# Side-chain swaps in a nanobody against NifT

This site on the bacterial nitrogen fixation protein NifT poses a problem of mixed chemistry. It consists mostly of β-strand residues, with nonpolar and aromatic side chains lying alongside carboxylates and lysines. Covering nonpolar surface is generally favorable, but taking water away from a charged group is costly unless a partner replaces it. A binder has to manage both with one face.

Target sequence: MANIIISQAADGGLTFYMPKKDLEEKVQSLEYTQAEKWGGELKLASGQSYYIDPIIKPQLPKSLRARRMD

Starting nanobody (VHH): ELQLVESGGGLVQAGGSLTVSCAASGRTSSIYRMGWSRQAPGKERELVAGIYVNGLTHYADTVKGRFTISRDNAKNTLYLQMNSLKPEDTAMYYCAARVHDRGGERVRYWGQGTQVTVSG

Backbone model:
């Protein structure tokens, strides 16, 4: 599990930030984006994916736990 | 068009406290995150702490419980309160700001740094 921060970008997309590595990337896609079900597979522009257990859509920026998907 | 100026560095004894500040000027309305990084001689620059505009903070494991980041949004000033300082905290401390430009691209600005030296 990794601690990450998801934030809203100015263009309406999402930004992924991992403080431990000081790594910030654009989110390419997120599996679930509904108000009542948000999360699932998060795919980065680099090709790396993470999984966020689905939750009610939080206010961003939000600190979350995510599992790296190899 | 965004300028960051750090201040407050100096010499302090181990166990002591020090506050460093970073004044932001220019195009400050586009800042979404600010933070502190540090670089000791012979080492890579490392993240110390960050703060988002909504108040969400994060810290490196090596400083948790000892350092506190805060921001005065009205003054566009970032602070780092450093307590229980150790010789290992000796470094040049750099303020950074992350901004969105007109195209939505993320742009990073750095200050010139302020030296913190912990003796004893």
């Amino acid at each position: 599990m990794a601690n990450i921060i998801i934030s809203q970008a100015a263009d309406g997309g999402l930004t992924f930030y991992m403080p431990k590595k000081d790594l910030e990337e654009k989110v390419q896609s997120l599996e679930y984006t509904q108000a009542e079900k948000w999360g699932g597979e998060l795919k980065l522009a680099s090709g790396q994916s993470y999984y966020i257990d689905p939750i009610i859509k939080p206010q961003l920026p939000k600190s979350l736990r995510a599992r790296r998907m190899d | 068009e965004l300028q960051l100026v750090e201040s407050g560095g100096g010499l302090v004894q181990a166990g002591g406290s020090l506050t460093v500040s970073c004044a932001a000027s220019g195009r400050t309305s586009s800042i979404y995150r600010m933070g502190w990084s540090r670089q000791a001689p012979g080492k890579e620059r490392e993240l110390v702490a960050g703060i988002y505009v909504n108040g969400l903070t994060h810290y490196a494991d090596t400083v948790k419980g000892r350092f506190t980041i805060s921001r005065d949004n009205a003054k566009n000033t970032l602070y780092l309160q450093m307590n229980s300082l150790k010789p290992e905290d000796t470094a040049m401390y750099y303020c950074a700001a992350r901004v969105h430009d007109r195209g939505g691209e993320r742009v990073r600005y750095w200050g010139q740094g302020t030296q913190v030296t912990v003796s004893g």

The structures and binding effects described here all come from computation rather than experiment. Residues are numbered sequentially along each chain, without an antibody numbering scheme. Each mutant is built on and compared with the template, meaning the best design so far, which at first is the starting nanobody.

## 1. H58V

With H58V in CDR2, computed binding goes down. The binder's His58 rests against target Ile5, Tyr17 and Pro19. Valine keeps Ile5 and Pro19 but no longer reaches Tyr17, suggesting that a flat ring covers this patch better than a short, branched group. Elsewhere, binder Arg33 loses its salt bridge to target Glu24, while binder Arg98 gains one to target Asp22, so the cost may not be purely local.

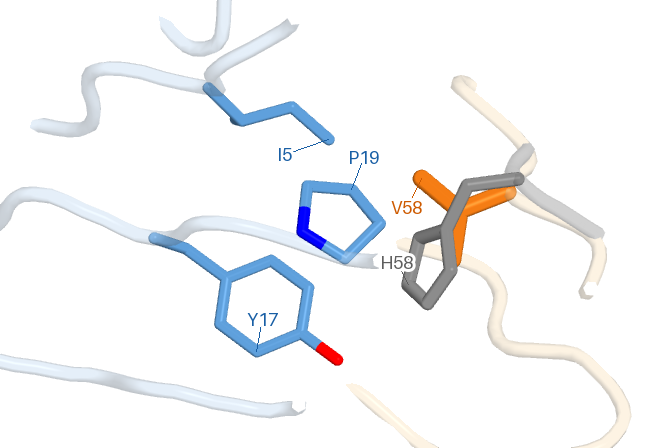
H58V beside target Ile5, Tyr17 and Pro19, with the old side chain in gray, the new one in orange and target residues in blue. Dashes in these pictures mark polar contacts in a single prediction; a bond that most other predictions lack is treated as absent in the text.

## 2. N54D

The CDR2 swap N54D is predicted to be tolerated, with no clear change in binding. Asparagine and aspartate have nearly the same shape, and both lie against Pro61 in a target loop. Binder Tyr32 also picks up side-chain contact with target Glu24. The added negative charge appears to matter little, and the template keeps Asn54.

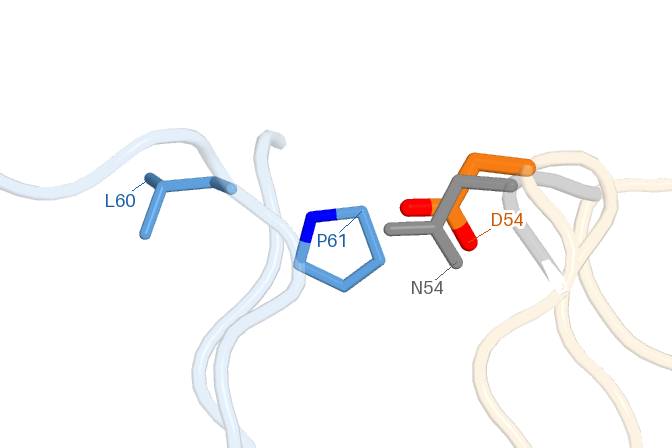
N54D with target Leu60 and Pro61.

## 3. G104Y

G104Y, in CDR3, leaves computed binding about where it was. Glycine only grazes target Ala10, whereas the tyrosine leans on target Asp11. A charged loop residue probably offers an aromatic ring little nonpolar surface to cover. The swap is not carried forward.

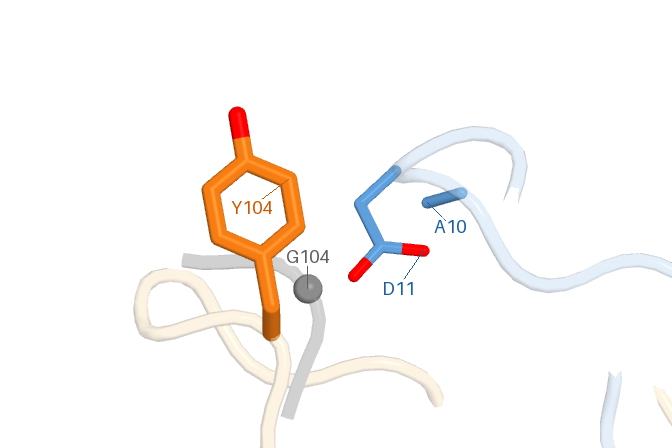
G104Y near target Ala10 and Asp11.

## 4. R98A

The CDR3 mutant R98A is expected to be a stronger binder. Arg98 makes only glancing contact with target Glu24, and alanine has no lasting contact with the target, although binder Tyr32 now settles against Glu24. The contacts alone do not explain the gain. Removing a long, charged side chain that lacks a firm partner may let its neighbors sit more comfortably. This mutant becomes the template.

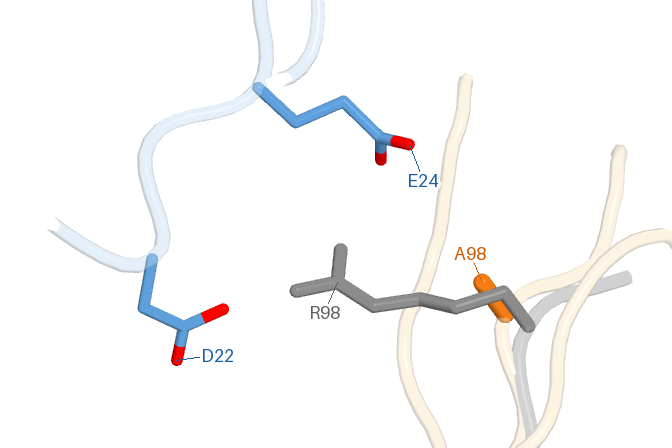
R98A with target Asp22 and Glu24.

## 5. Y52W

Enlarging a CDR2 ring with Y52W has essentially no effect on computed binding. Tyr52 covers target Ile5 and Pro61, and tryptophan keeps both while extending to Ser7 and Tyr17. Meanwhile, binder Leu56 loses contact with target Lys62. The gains and the loss may cancel, and the template retains tyrosine.

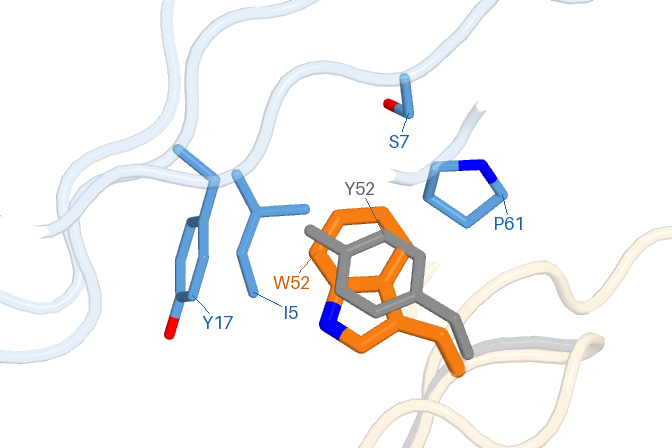
Y52W among target Ile5, Ser7, Tyr17 and Pro61.

## 6. R108H

R108H, late in CDR3, is predicted to be damaging. In the current template, Arg108 forms a salt bridge with target Asp22. Histidine is shorter and mostly uncharged at neutral pH, and it merely brushes target Glu24. The missing ion pair is the likely cause, and Arg108 stays.

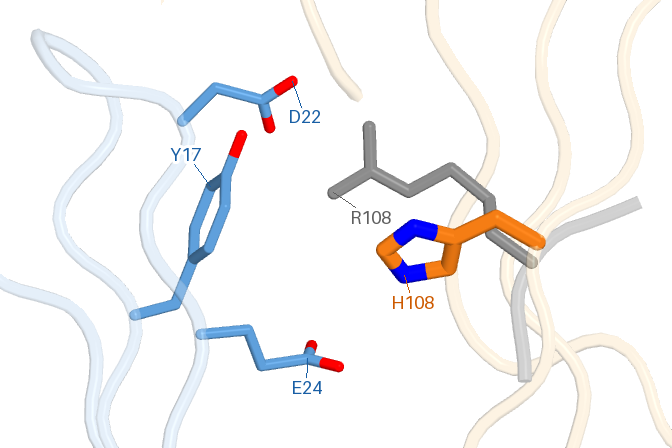
R108H with target Tyr17, Asp22 and Glu24.

## 7. N54S

Computed binding goes up with N54S in CDR2. In this template, Asn54 lies against target Pro61 and hydrogen-bonds to its backbone. Serine keeps the contact without the hydrogen bond, so the gain does not come from an evident new interaction. A smaller side chain may fit beside the proline with less strain or a lower cost of shedding water. Ser54 joins Ala98 in the template.

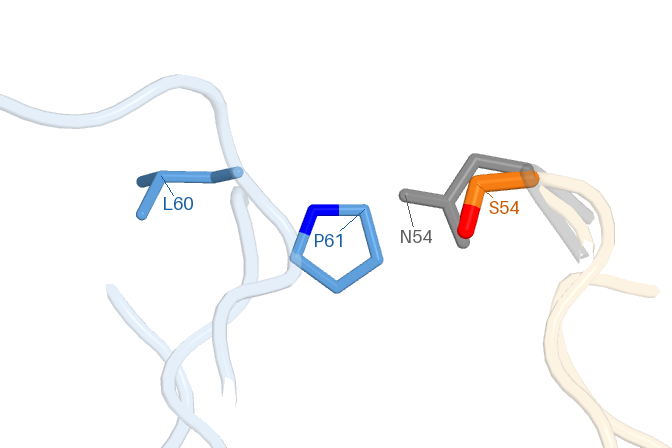
N54S next to target Leu60 and Pro61.

## 8. S54I

The S54I mutant is expected to be a weaker binder. Serine and isoleucine both touch target Pro61, so the contacts do not distinguish them. Although a proline ring might seem a natural partner for a hydrophobic group, the bulky, β-branched isoleucine may crowd this spot or strain CDR2. Serine is kept.

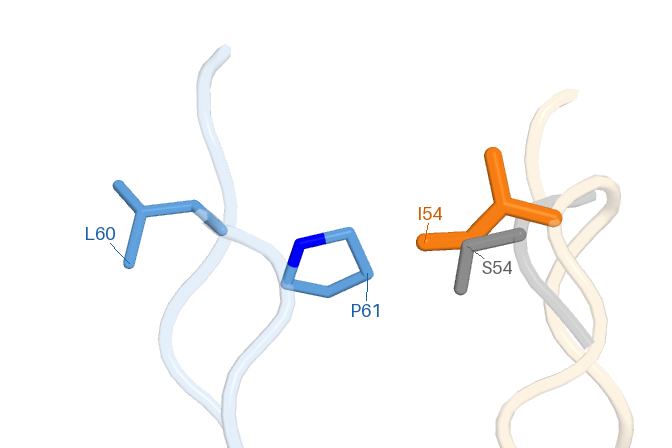
S54I alongside target Leu60 and Pro61.

## 9. R108G

When R108G removes this CDR3 side chain altogether, computed binding goes down sharply. The salt bridge to target Asp22 disappears, and glycine makes no persistent contact in its place. As with histidine, the result points to a need for a long, positively charged group. Glycine may also loosen the loop, which could account for the larger penalty. The template is unchanged.

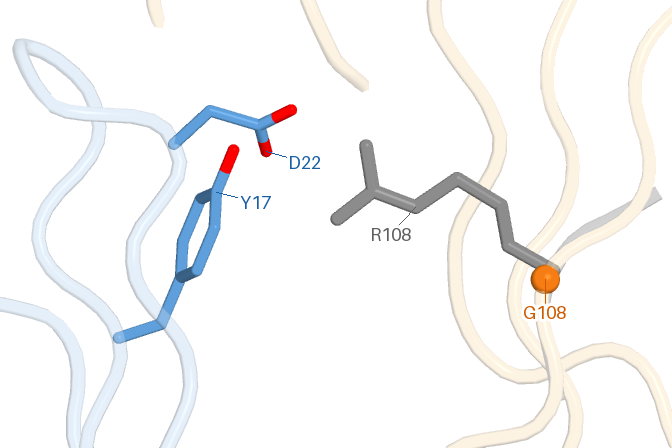
R108G with target Tyr17 and Asp22.

## 10. S54D

S54D in CDR2 is predicted to be damaging. Aspartate sits against target Pro61 just as serine does. The outcome agrees with the earlier mutants: aspartate matches asparagine, and serine improves on asparagine. Size is the simplest inference, since the neutral, acidic and hydrophobic alternatives are all larger than serine and all fare worse. Ser54 remains.

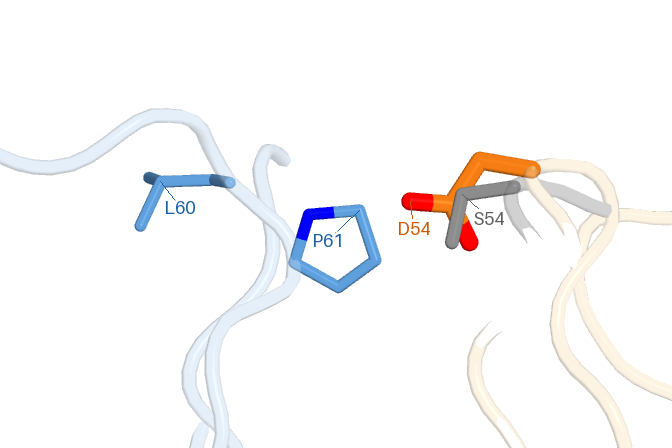
S54D beside target Leu60 and Pro61.

## 11. L56V

Shortening a CDR2 side chain with L56V sends computed binding down. Leu56 spans target Ile5, Pro61 and Lys62, while valine reaches only Pro61. Binder His100 also loses contact with target Ala9. Both side chains are hydrophobic, so leucine's advantage probably lies in its reach, and it stays in the template.

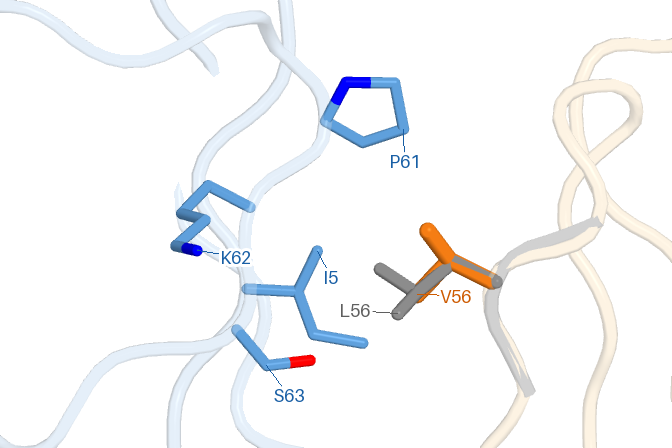
L56V with target Ile5, Pro61, Lys62 and Ser63.

## 12. R33L and G104E

The mutant combining R33L in CDR1 with G104E in CDR3 is expected to be a much weaker binder. Arg33 lies along target Tyr17 and forms a salt bridge with Glu24, and leucine does neither. At binder position 104, the faint contact with target Ala10 goes, and glutamate finds no regular partner. Binder Tyr32 also slips off target Glu24, while binder Arg106 gains a salt bridge to target Asp22.

Losing Arg33 is the more obvious suspect, but an extra negative charge near an acidic surface could contribute, and the two effects are not separated. Neither swap is kept.

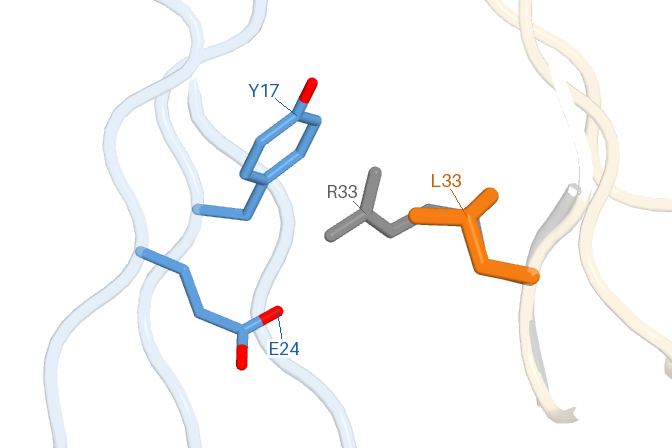
R33L with target Tyr17 and Glu24.

## 13. E105Y and R106P

Together, the CDR3 swaps E105Y and R106P are predicted to be highly advantageous. Glu105 has no consistent partner on the target, whereas Tyr105 lies against target Lys26. Arg106 contacts target Glu24 and Glu25, with a salt bridge to Glu24. Proline gives up that bridge but nestles against Thr15, Glu24, Glu25 and Lys26.

The changes spread further. Binder Leu47 reaches target Asp22, binder Tyr52 reaches target Ser7, and binder His100 trades its contact with target Ala10 for a hydrogen bond to Thr15. Binder Tyr32 no longer rests against target Glu24. Proline may hold the loop in a shape that fits the strand, while tyrosine covers the lysine's hydrocarbon stem, but the credit belongs to the pair. Both enter the template.

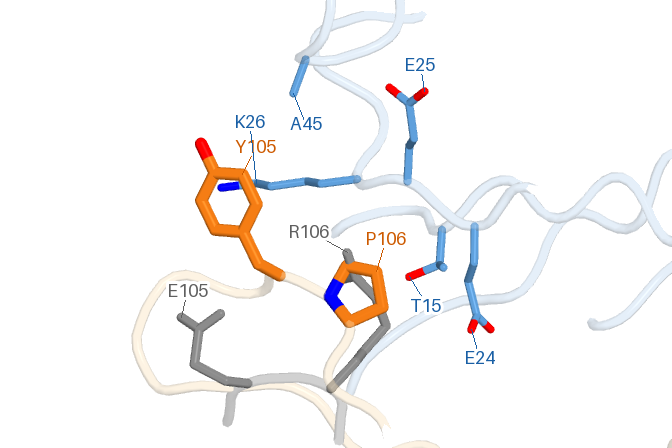
E105Y and R106P with target Thr15, Glu24, Glu25, Lys26 and Ala45.

## 14. G103E

Computed binding holds steady with G103E in CDR3. Gly103 hydrogen-bonds to target Lys26 through its backbone, and glutamate does the same. A main-chain bond can survive a change of side chain if the loop keeps its shape, which probably explains the indifference. The template keeps glycine.

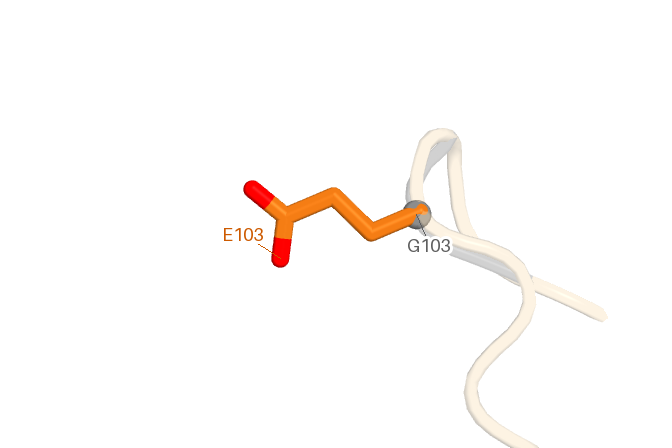
G103E, with no target residue near enough to be drawn.

## 15. H100Y and R108V

Pairing H100Y with R108V, both in CDR3, is predicted to be severely damaging. His100 touches target Ala9 and hydrogen-bonds to Thr15; tyrosine instead bonds to Ser7 and lies over Gln8 and Ala9. Arg108 by now bridges both target Asp22 and Glu24, while valine only skims Glu24. Binder Leu47 and Tyr52 lose target Asp22 and Ser7, respectively, and binder Gly103 loses its bond to target Lys26.

The earlier swaps at position 108 make the lost salt bridges a plausible cause, but H100Y is never tested alone and its share is unknown. Both swaps are set aside.

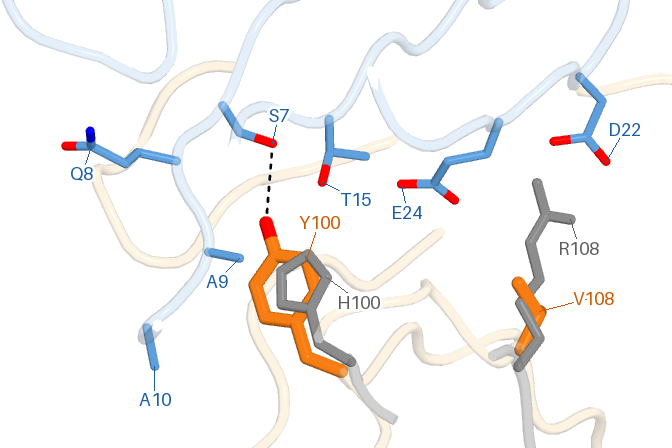
H100Y and R108V with target Ser7, Gln8, Ala9, Ala10, Thr15, Asp22 and Glu24.

## 16. Y105R

The CDR3 mutant Y105R is expected to bind about as well as the template. Arginine lies against target Lys26 as tyrosine does, despite sharing the lysine's positive charge. This suggests a contact between the carbon-rich parts of the side chains that does not require an aromatic ring. Tyr105 is retained.

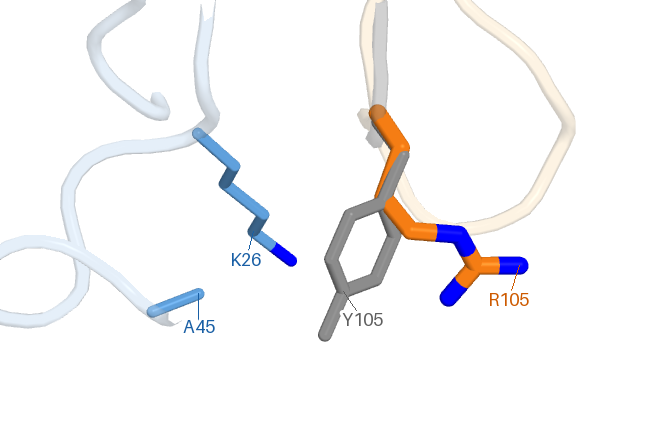
Y105R near target Lys26 and Ala45.

## 17. Y105F

Y105F is predicted to be neutral. Phenylalanine preserves tyrosine's contact with target Lys26, so the hydroxyl appears dispensable. The position seems to accept several large side chains that can lie along the lysine, and the template stays as it is.

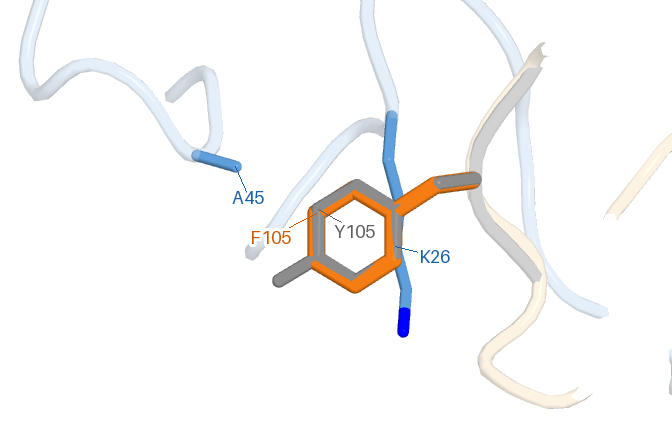
Y105F with target Lys26 and Ala45.

## The best design and what NifT favors

The best design of the series carries N54S, R98A, E105Y and R106P. It is expected to be a much stronger binder than the starting nanobody, and its interface is modelled with confidence.

Final sequence: ELQLVESGGGLVQAGGSLTVSCAASGRTSSIYRMGWSRQAPGKERELVAGIYVSGLTHYADTVKGRFTISRDNAKNTLYLQMNSLKPEDTAMYYCAAAVHDRGGYPVRYWGQGTQVTVSG

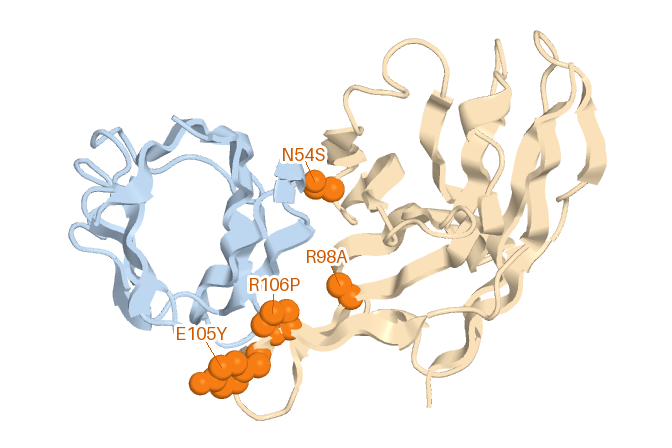
The whole final complex, with the target in pale blue, the binder in pale orange and side chains that differ from the start as orange spheres.

Opposite the target's acidic Asp22 and Glu24, the predictions favor long, positive side chains. Binder Arg108 bridges both, and every mutant that removes it has lower computed binding. Binder Arg33 pairs with Glu24 and covers target Tyr17, though the evidence for it comes from a double swap, and binder Tyr32 adds a hydrogen bond to Glu24. Placement seems to matter more than total charge, since alanine is preferred to arginine at binder position 98.

Over target Ile5, Tyr17, Pro19 and Pro61, the predictions favor rings and sufficient reach in CDR2: tyrosine or tryptophan at 52, leucine at 56 and histidine at 58, with a small serine at 54. Along target Glu24 to Lys26, they favor binder Pro106 together with a large side chain at 105, where tyrosine, phenylalanine and arginine serve about equally.

The changes to avoid, according to these predictions, are removing the arginines that bridge the acidic patch in the final design, shortening binder positions 56 or 58 to valine, and adding bulk at 54.